# Edit by edit: a minibinder for an HxlR family regulator

The target is an HxlR family transcriptional regulator from Bacteroidota.

Target sequence: MEEKVQTLTEKCSKTILSVHDAMDILNGRWKITIIGALFLGKMRFTDLLREINGISGKMLSRELKDLEINQLVTRTILNTQPIGVEYELTEYGRTLENVLKALSAWGTDHRKRITGK

Starting minibinder sequence: MTLEELVERIPNPTRRERGRAILENYRLGAISAEEALAAYEDLARQADPETAAKIEPVIARMEELVREEAEANQ

Computed backbone of the complex, before any changes:
């Protein structure tokens, strides 16, 4: 009902604002890569640090804290020997799978279009 | 003395290695100062008296870092 009274320009503005909301979470060099790694399963901090080339411990810690604040990952301290910290996507975080798949599909096609590779 | 130097003074080799791992996780940003402190307290609690005595200066230094981080977050 409410949608019928909205102009096309208003619908476009709402769509763009929604995209910006998503990009506010996904922007940055590392958040998408971290989320991608966690789709494979739980990972320790040190595993993420090793698997994500070029990230520093400080940056990984900051990005993981941002993801945790946004309810996309959970953090568990393992009282093992040696001590470990483990991260896992929340159910909410896993809903990003389709978003990342769509971005990946578009990006792959775009790259072929521009570079032929 | 640095935290590294204090940890290296732990006489029991297994507990020294565990102490190194706690410090490494703290320095990497994997755990907070408060979490590192709890880990060192557990390490000392499980140790023989000589080893526990060498962990106590590490605990004292970590207590200072916990206070510093708490103040920085206010």
């Amino acid at each position: 009902m409410e949608e019928k009274v909205q102009t096309l320009t208003e619908k476009c503005s709402k769509t763009i604002l929604s995209v910006h909301d998503a990009m506010d979470i996904l922007n940055g060099r590392w958040k998408i890569t971290i989320i991608g790694a966690l789709f494979l399963g739980k990972m320790r901090f040190t595993d993420l640090l090793r698997e994500i080339n070029g990230i520093s411990g400080k940056m990984l810690s900051r990005e993981l804290k941002d993801l945790e604040i946004n309810q996309l990952v959970t953090r568990t301290i393992l009282n093992t020997q040696p001590i470990g910290v483990e991260y896992e996507l929340t159910e909410y975080g896993r809903t990003l799978e389709n978003v990342l798949k769509a971005l990946s599909a578009w990006g792959t096609d775009h790259r072929k279009r521009i570079t032929g590779k | 003395m640095t935290l590294e130097e204090l940890v290296e003074r732990i006489p029991n080799p297994t507990r020294r290695e565990r102490g190194r791992a706690i410090l490494e996780n703290y320095r990497l940003g994997a755990i907070s100062a408060e979490e590192a402190l709890a880990a060192y307290e557990d390490l000392a609690r499980q140790a023989d008296p000589e080893t526990a005595a060498k962990i106590e200066p590490v605990i004292a230094r970590m207590e200072e870092l916990v206070r510093e981080e708490a103040e920085a977050n206010q």

All structures and binding effects described here are computed, not measured.

## 1. A21->Q

The edit A21->Q, in the binder's second helix, is computed to be strongly unfavorable. The original alanine just grazes target P82 and I83, and with glutamine the binder can no longer be placed on the target with confidence. The longer side chain may be hard to accommodate in this particular design, but there are no reliable contacts to confirm that. The starting sequence remains the parent, the design on which the next edit is made.

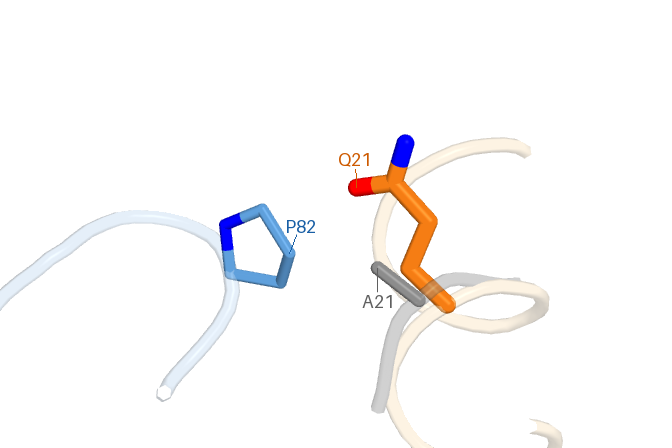
A21->Q near target P82, with the old side chain in gray, the new one in orange and the target in blue. These views use one predicted model apiece and draw its polar contacts as dashes; some don't hold up in repeat predictions, and the text doesn't count them.

## 2. A39->L

A39->L, in the binder's third helix, gives a better predicted binder. Leucine, like alanine, only brushes target I83, so its own contacts do not explain the gain. The visible change is at binder R18, which stops resting against target Q81 and forms hydrogen bonds to N79 and the backbone of T80. The larger side chain may subtly shift how the binder meets this target loop. L39 is carried forward.

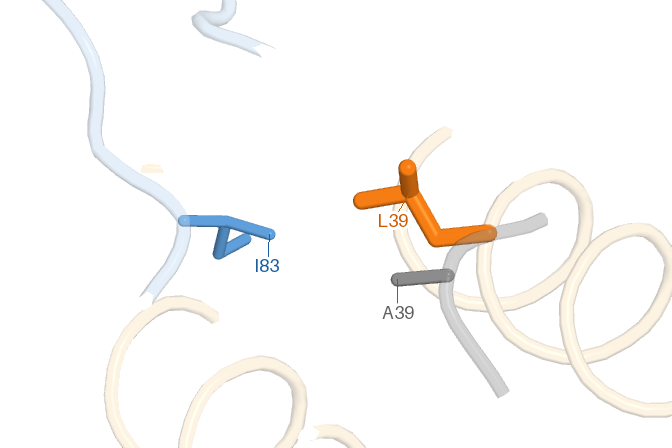
A39->L beside target I83.

## 3. A30->V and I31->K

Together, A30->V and I31->K are predicted to be highly deleterious. Both lie in the loop between the binder's second and third helices. In the parent, A30 sits against target F45 and hydrogen-bonds to R75 through its backbone, while I31 leans on target I77. The edited binder has no dependable placement. Branched valine could crowd the site, and lysine brings a charge to a hydrophobic contact, but this design cannot separate the two effects. Neither edit is kept.

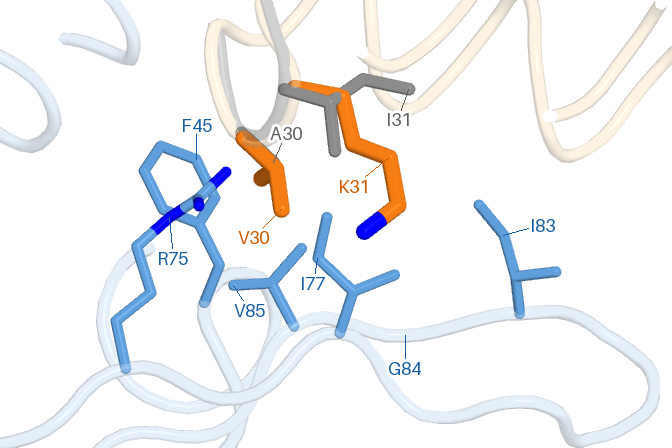
A30->V and I31->K laid onto the parent's pose, with target F45, R75, I77, I83, G84 and V85.

## 4. L28->A

Trimming the end of the binder's second helix with L28->A is computed to be unfavorable. Leucine makes light contact with target F45, T46, L49, G57 and K58, whereas alanine reaches only F45 and G57. Even glancing contacts seem to be worth having when they cover a partly hydrophobic patch. The parent keeps L28.

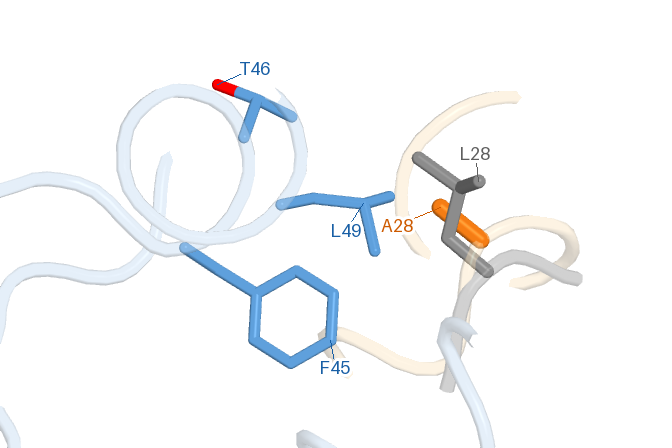
L28->A with target F45, T46 and L49.

## 5. G29->T

With G29->T in the binder's loop, the design is a far poorer predicted binder. The glycine backbone hydrogen-bonds to target S61, and with threonine no convincing complex emerges. Glycine takes up minimal room and can adopt backbone angles that are costly for other residues, especially beta-branched ones. Either property could matter in this turn, and G29 stays.

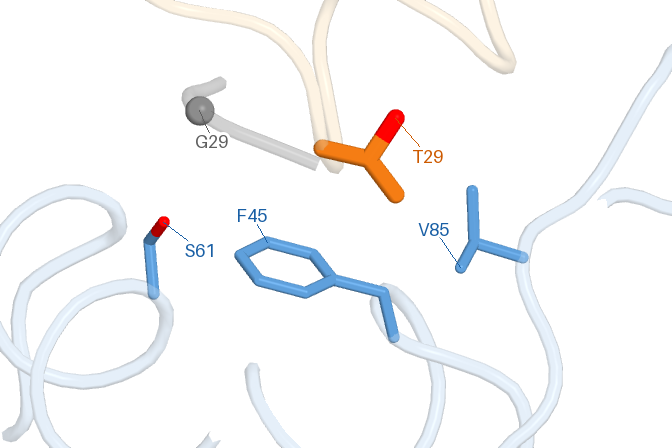
G29->T superimposed on the parent's pose, near target F45, S61 and V85.

## 6. L28->V and G29->T

The pairing of L28->V with G29->T is computed to be very unfavorable. In the parent, L28 skims the patch around target F45 and L49, and G29 bonds to target S61. After the edits, the binder's position is uncertain. Threonine alone is enough to cause this, so we learn only that a smaller neighbor does not rescue it. Both edits are dropped.

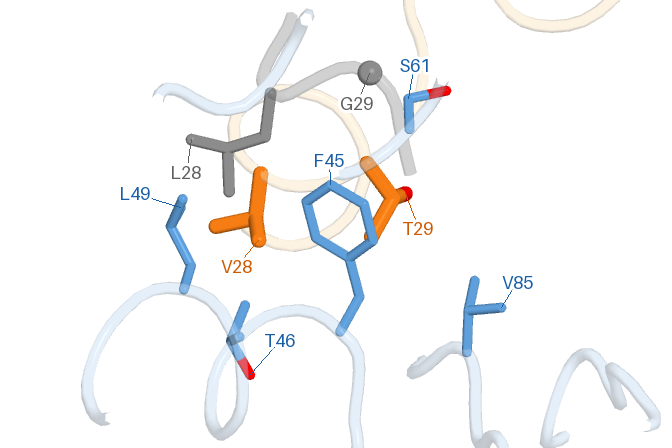
L28->V and G29->T laid onto the parent's pose, with target F45, T46, L49, S61 and V85.

## 7. I31->L

The loop edit I31->L is predicted to be beneficial. Isoleucine lies against target I77; leucine holds that contact and also reaches V85, on another target strand. Binder A30 now settles against V85 too. Since the two side chains are hydrophobic isomers, the gain probably comes from shape, with a branch farther from the backbone fitting this surface better. The new parent carries L31 and L39.

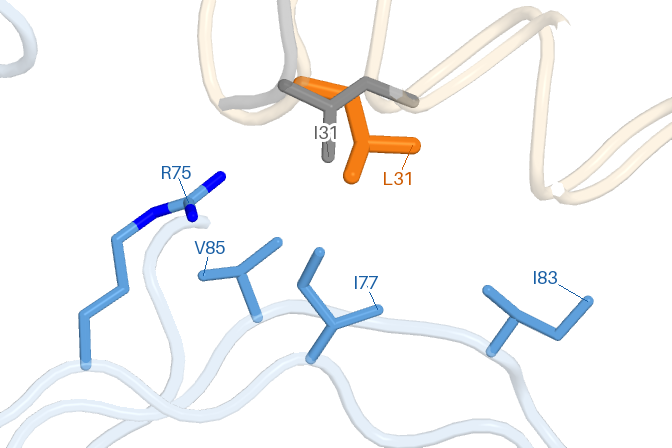
I31->L among target R75, I77, I83 and V85.

## 8. L31->E and L39->Y

Combining L31->E in the loop with L39->Y in the third helix yields a much poorer predicted binder. The parent's L31 nestles against target I77 and V85, and its L39 lightly touches I77, N79 and I83. The new design has no trustworthy bound arrangement. Burying a carboxylate against hydrophobic side chains is usually costly, although the bulky tyrosine may share the blame. Both leucines stay.

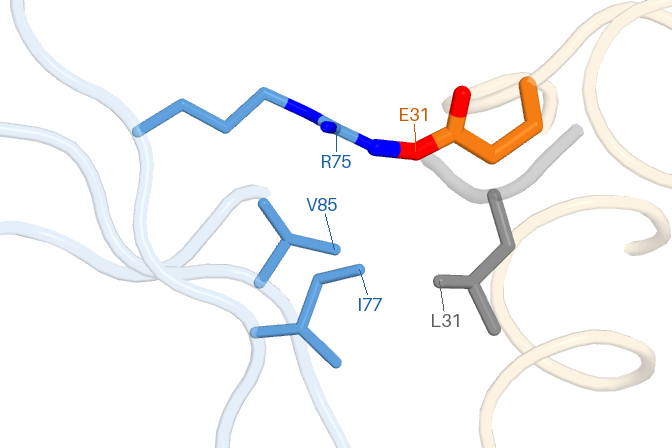
L31->E with target R75, I77 and V85.

## 9. K54->L

K54->L, in the binder's fourth helix, is predicted to be deleterious. Neither residue has a consistent contact with the target, so the interface offers no explanation. Exchanging a charged side chain for a hydrophobic one might affect the binder's own fold, but that is conjecture. The parent is unchanged.

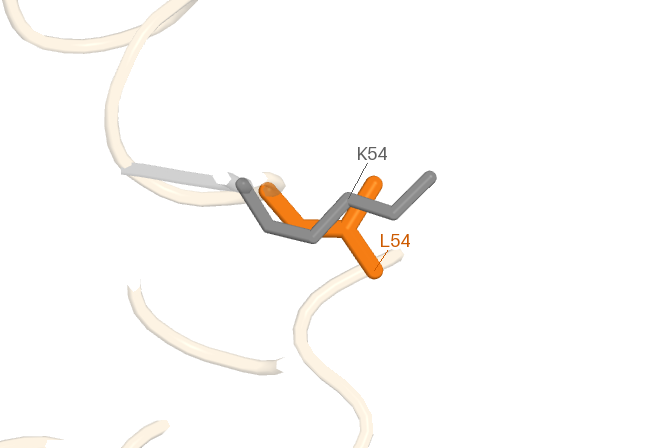
K54->L, with no target residue close enough to be drawn.

## 10. A21->M and L39->Y

Making A21->M in the second helix and L39->Y in the third is computed to be strongly unfavorable. Yet both positions go from faint contacts to firm ones. Methionine presses on target P82 and I83, while tyrosine lies against I77, L78 and I83 and hydrogen-bonds to the backbones of L78 and G84.

Meanwhile, binder R18 loses its hydrogen bonds to target N79, Q81 and the T80 backbone. The added bulk plausibly disturbs a polar network worth more than the new contacts, though neither edit can be singled out. Both are discarded.

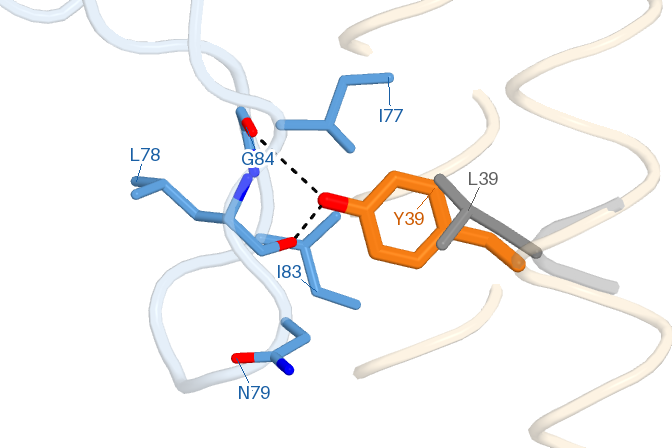
L39->Y with target I77, L78, N79, I83 and G84.

## 11. I22->L

In the binder's second helix, I22->L is predicted to be neutral. Either side chain rests on target I83. The same swap matters at position 31, but this contact appears indifferent to where the side chain branches. With no clear gain, the parent retains I22.

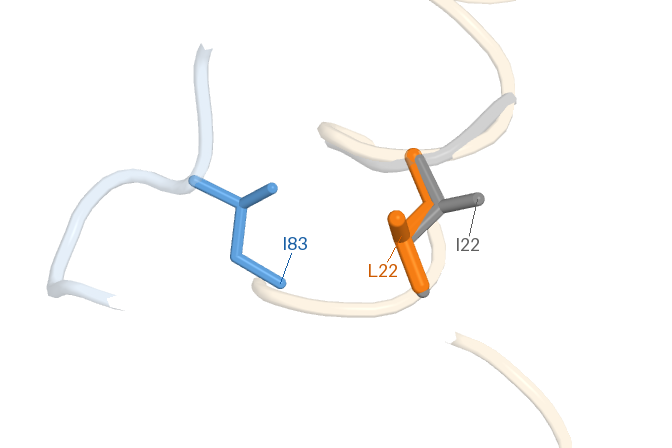
I22->L against target I83.

## 12. L39->H

The third-helix edit L39->H makes a far poorer predicted binder. Leucine grazes target I77, N79 and I83, whereas histidine bears firmly on I83, and binder R18 loses its own contact with that residue. The rigid, more polar ring may compete with R18 for room. As in design 10, a ring at position 39 coincides with a loss at R18. L39 remains.

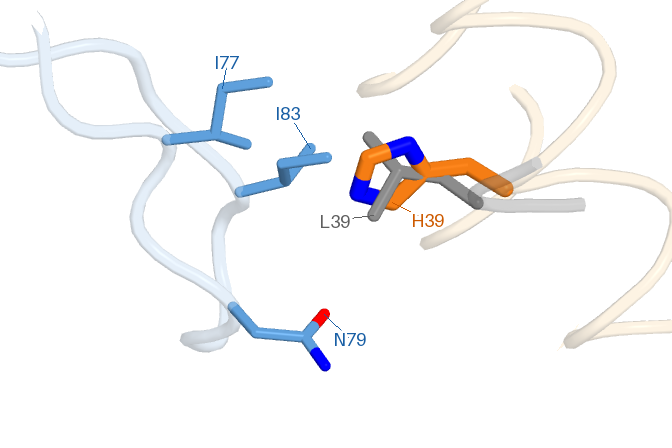
L39->H near target I77, N79 and I83.

## 13. G29->W

Back in the binder's loop, G29->W is predicted to be severely deleterious. Where glycine offers a backbone hydrogen bond to target S61, tryptophan leaves the binder without a credible docking position. Two very different replacements now give the same result, suggesting that the turn depends on glycine's flexibility or tiny size. The edit is not kept.

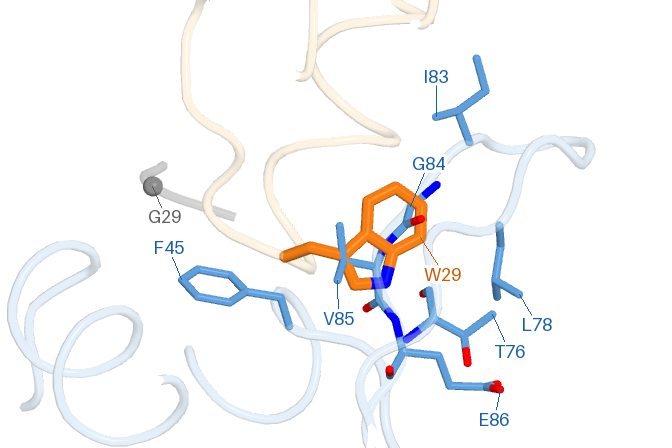
G29->W overlaid on the parent's pose, with target F45, T76, L78, I83, G84, V85 and E86.

## 14. A30->R

At the next loop position, A30->R is computed to be highly unfavorable. Alanine tucks its methyl group against target F45 and V85, and its backbone bonds to R75. With arginine, the complex cannot be modelled reliably. A long, charged side chain probably fits poorly in this close hydrophobic space, and the positive charge of target R75 may add repulsion. A30 stays.

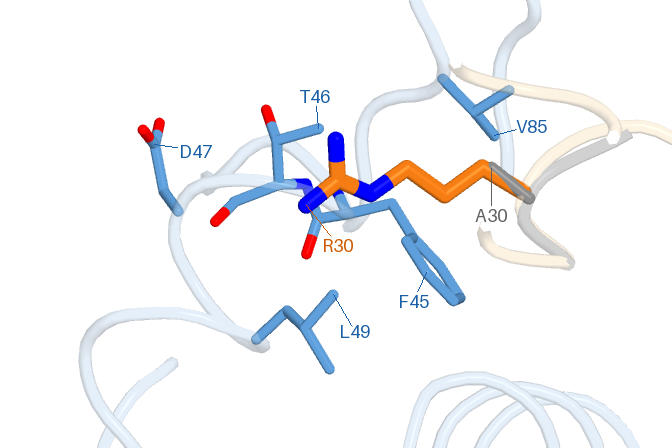
A30->R laid onto the parent's pose, with target F45, T46, D47, L49 and V85.

## 15. L31->F

Enlarging a loop residue with L31->F produces a poorer predicted binder. Phenylalanine keeps leucine's contacts with target I77 and V85 and adds I83 and G84, while binder L39 gains a firmer contact with I83. However, binder A30 loses its hold on V85. The ring may wedge its neighbor away from the target, which would fit with leucine outperforming isoleucine too: of the three, only leucine comes with A30 seated on V85. The parent keeps L31.

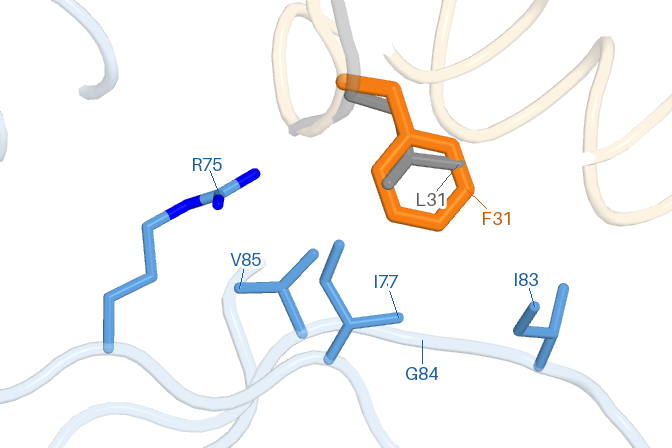
L31->F among target R75, I77, I83, G84 and V85.

## 16. R15->D and A21->Q

Two second-helix edits, R15->D and A21->Q, are together predicted to be beneficial. Position 15 has no lasting target contact before or after. At position 21, alanine's faint touch on target I83 gives way to a glutamine that lies against P82 and hydrogen-bonds to the I83 backbone. Binder R18 adds a hydrogen bond to the backbone of target N79, and L39 sits more snugly on I77 and N79.

An amide is a natural partner for exposed loop backbone, yet the same A21->Q is strongly unfavorable in design 1. Here it is accompanied by D15, L31 and L39, any of which might let it fit. The gain cannot be assigned to either new edit alone, and both pass into the parent.

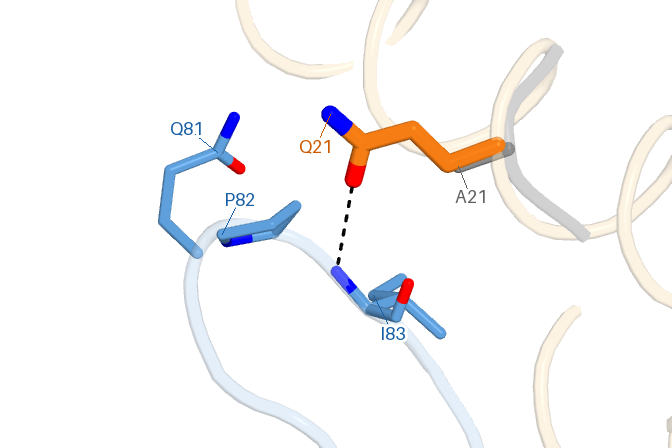
A21->Q beside target Q81, P82 and I83.

## 17. L28->A and D42->E

L28->A in the second helix, paired with D42->E in the third, is computed to be unfavorable. The parent's L28 rests on target L49, while alanine only skims F45, G57 and K58. Binder D42 hydrogen-bonds to target N79, but the longer glutamate merely brushes it. Each edit thus gives up an interaction. L28->A is also unfavorable alone in design 4, so the cost of D42->E, if any, is unclear. Neither is kept.

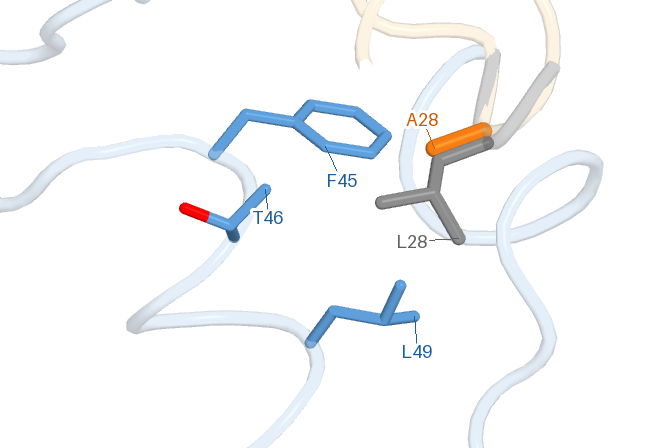
L28->A with target F45, T46 and L49.

## The best design and what this target wants

Design 16 is the best overall. It carries R15->D, A21->Q, I31->L and A39->L, and is a far better predicted binder than the start, with a confidently modelled interface.

Final sequence: MTLEELVERIPNPTDRERGRQILENYRLGALSAEEALALYEDLARQADPETAAKIEPVIARMEELVREEAEANQ

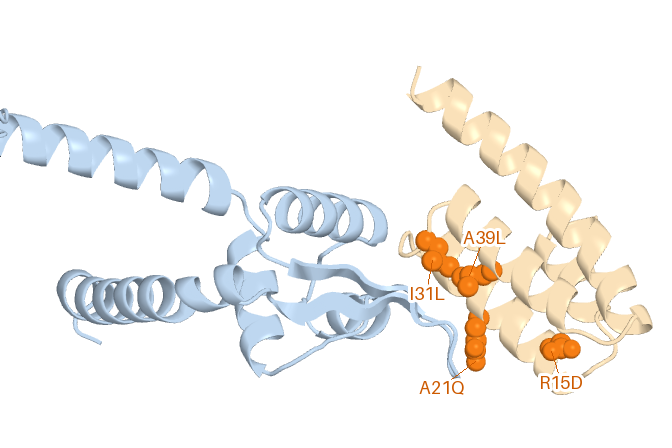
The whole final complex, with the target in pale blue, the binder in pale orange and the side chains that differ from the start as orange spheres.

The predictions favor a binder loop that fits closely against the target. That means glycine at 29, with its backbone bonded to target S61; a small alanine at 30, against F45 and V85; and leucine at 31, which suits I77 and V85 better than isoleucine or phenylalanine does. Just before the loop, leucine at 28 reaches target L49 and is preferred to alanine. Binder E35 adds a salt bridge to target R75, though no edit tests it.

Along the target loop from N79 to I83, the predictions favor hydrogen bonds supported by moderate hydrophobic contacts. Binder R18 bonds to N79, T80 and Q81, and binder D42 to N79. Binder N25 and Q21 bond to the I83 backbone, with Q21 favored only alongside the other retained edits. Isoleucine and leucine serve about equally at binder position 22, and leucine is the best residue tried at 39.

The predictions argue against replacing G29, putting bulk or charge at 30 and 31, trimming L28, placing a ring at 39, or making K54 a leucine. They also caution against judging an edit by its new contacts alone: several larger side chains touch more of the target here, yet the designs are poorer predicted binders in which R18 or A30 has lost an interaction.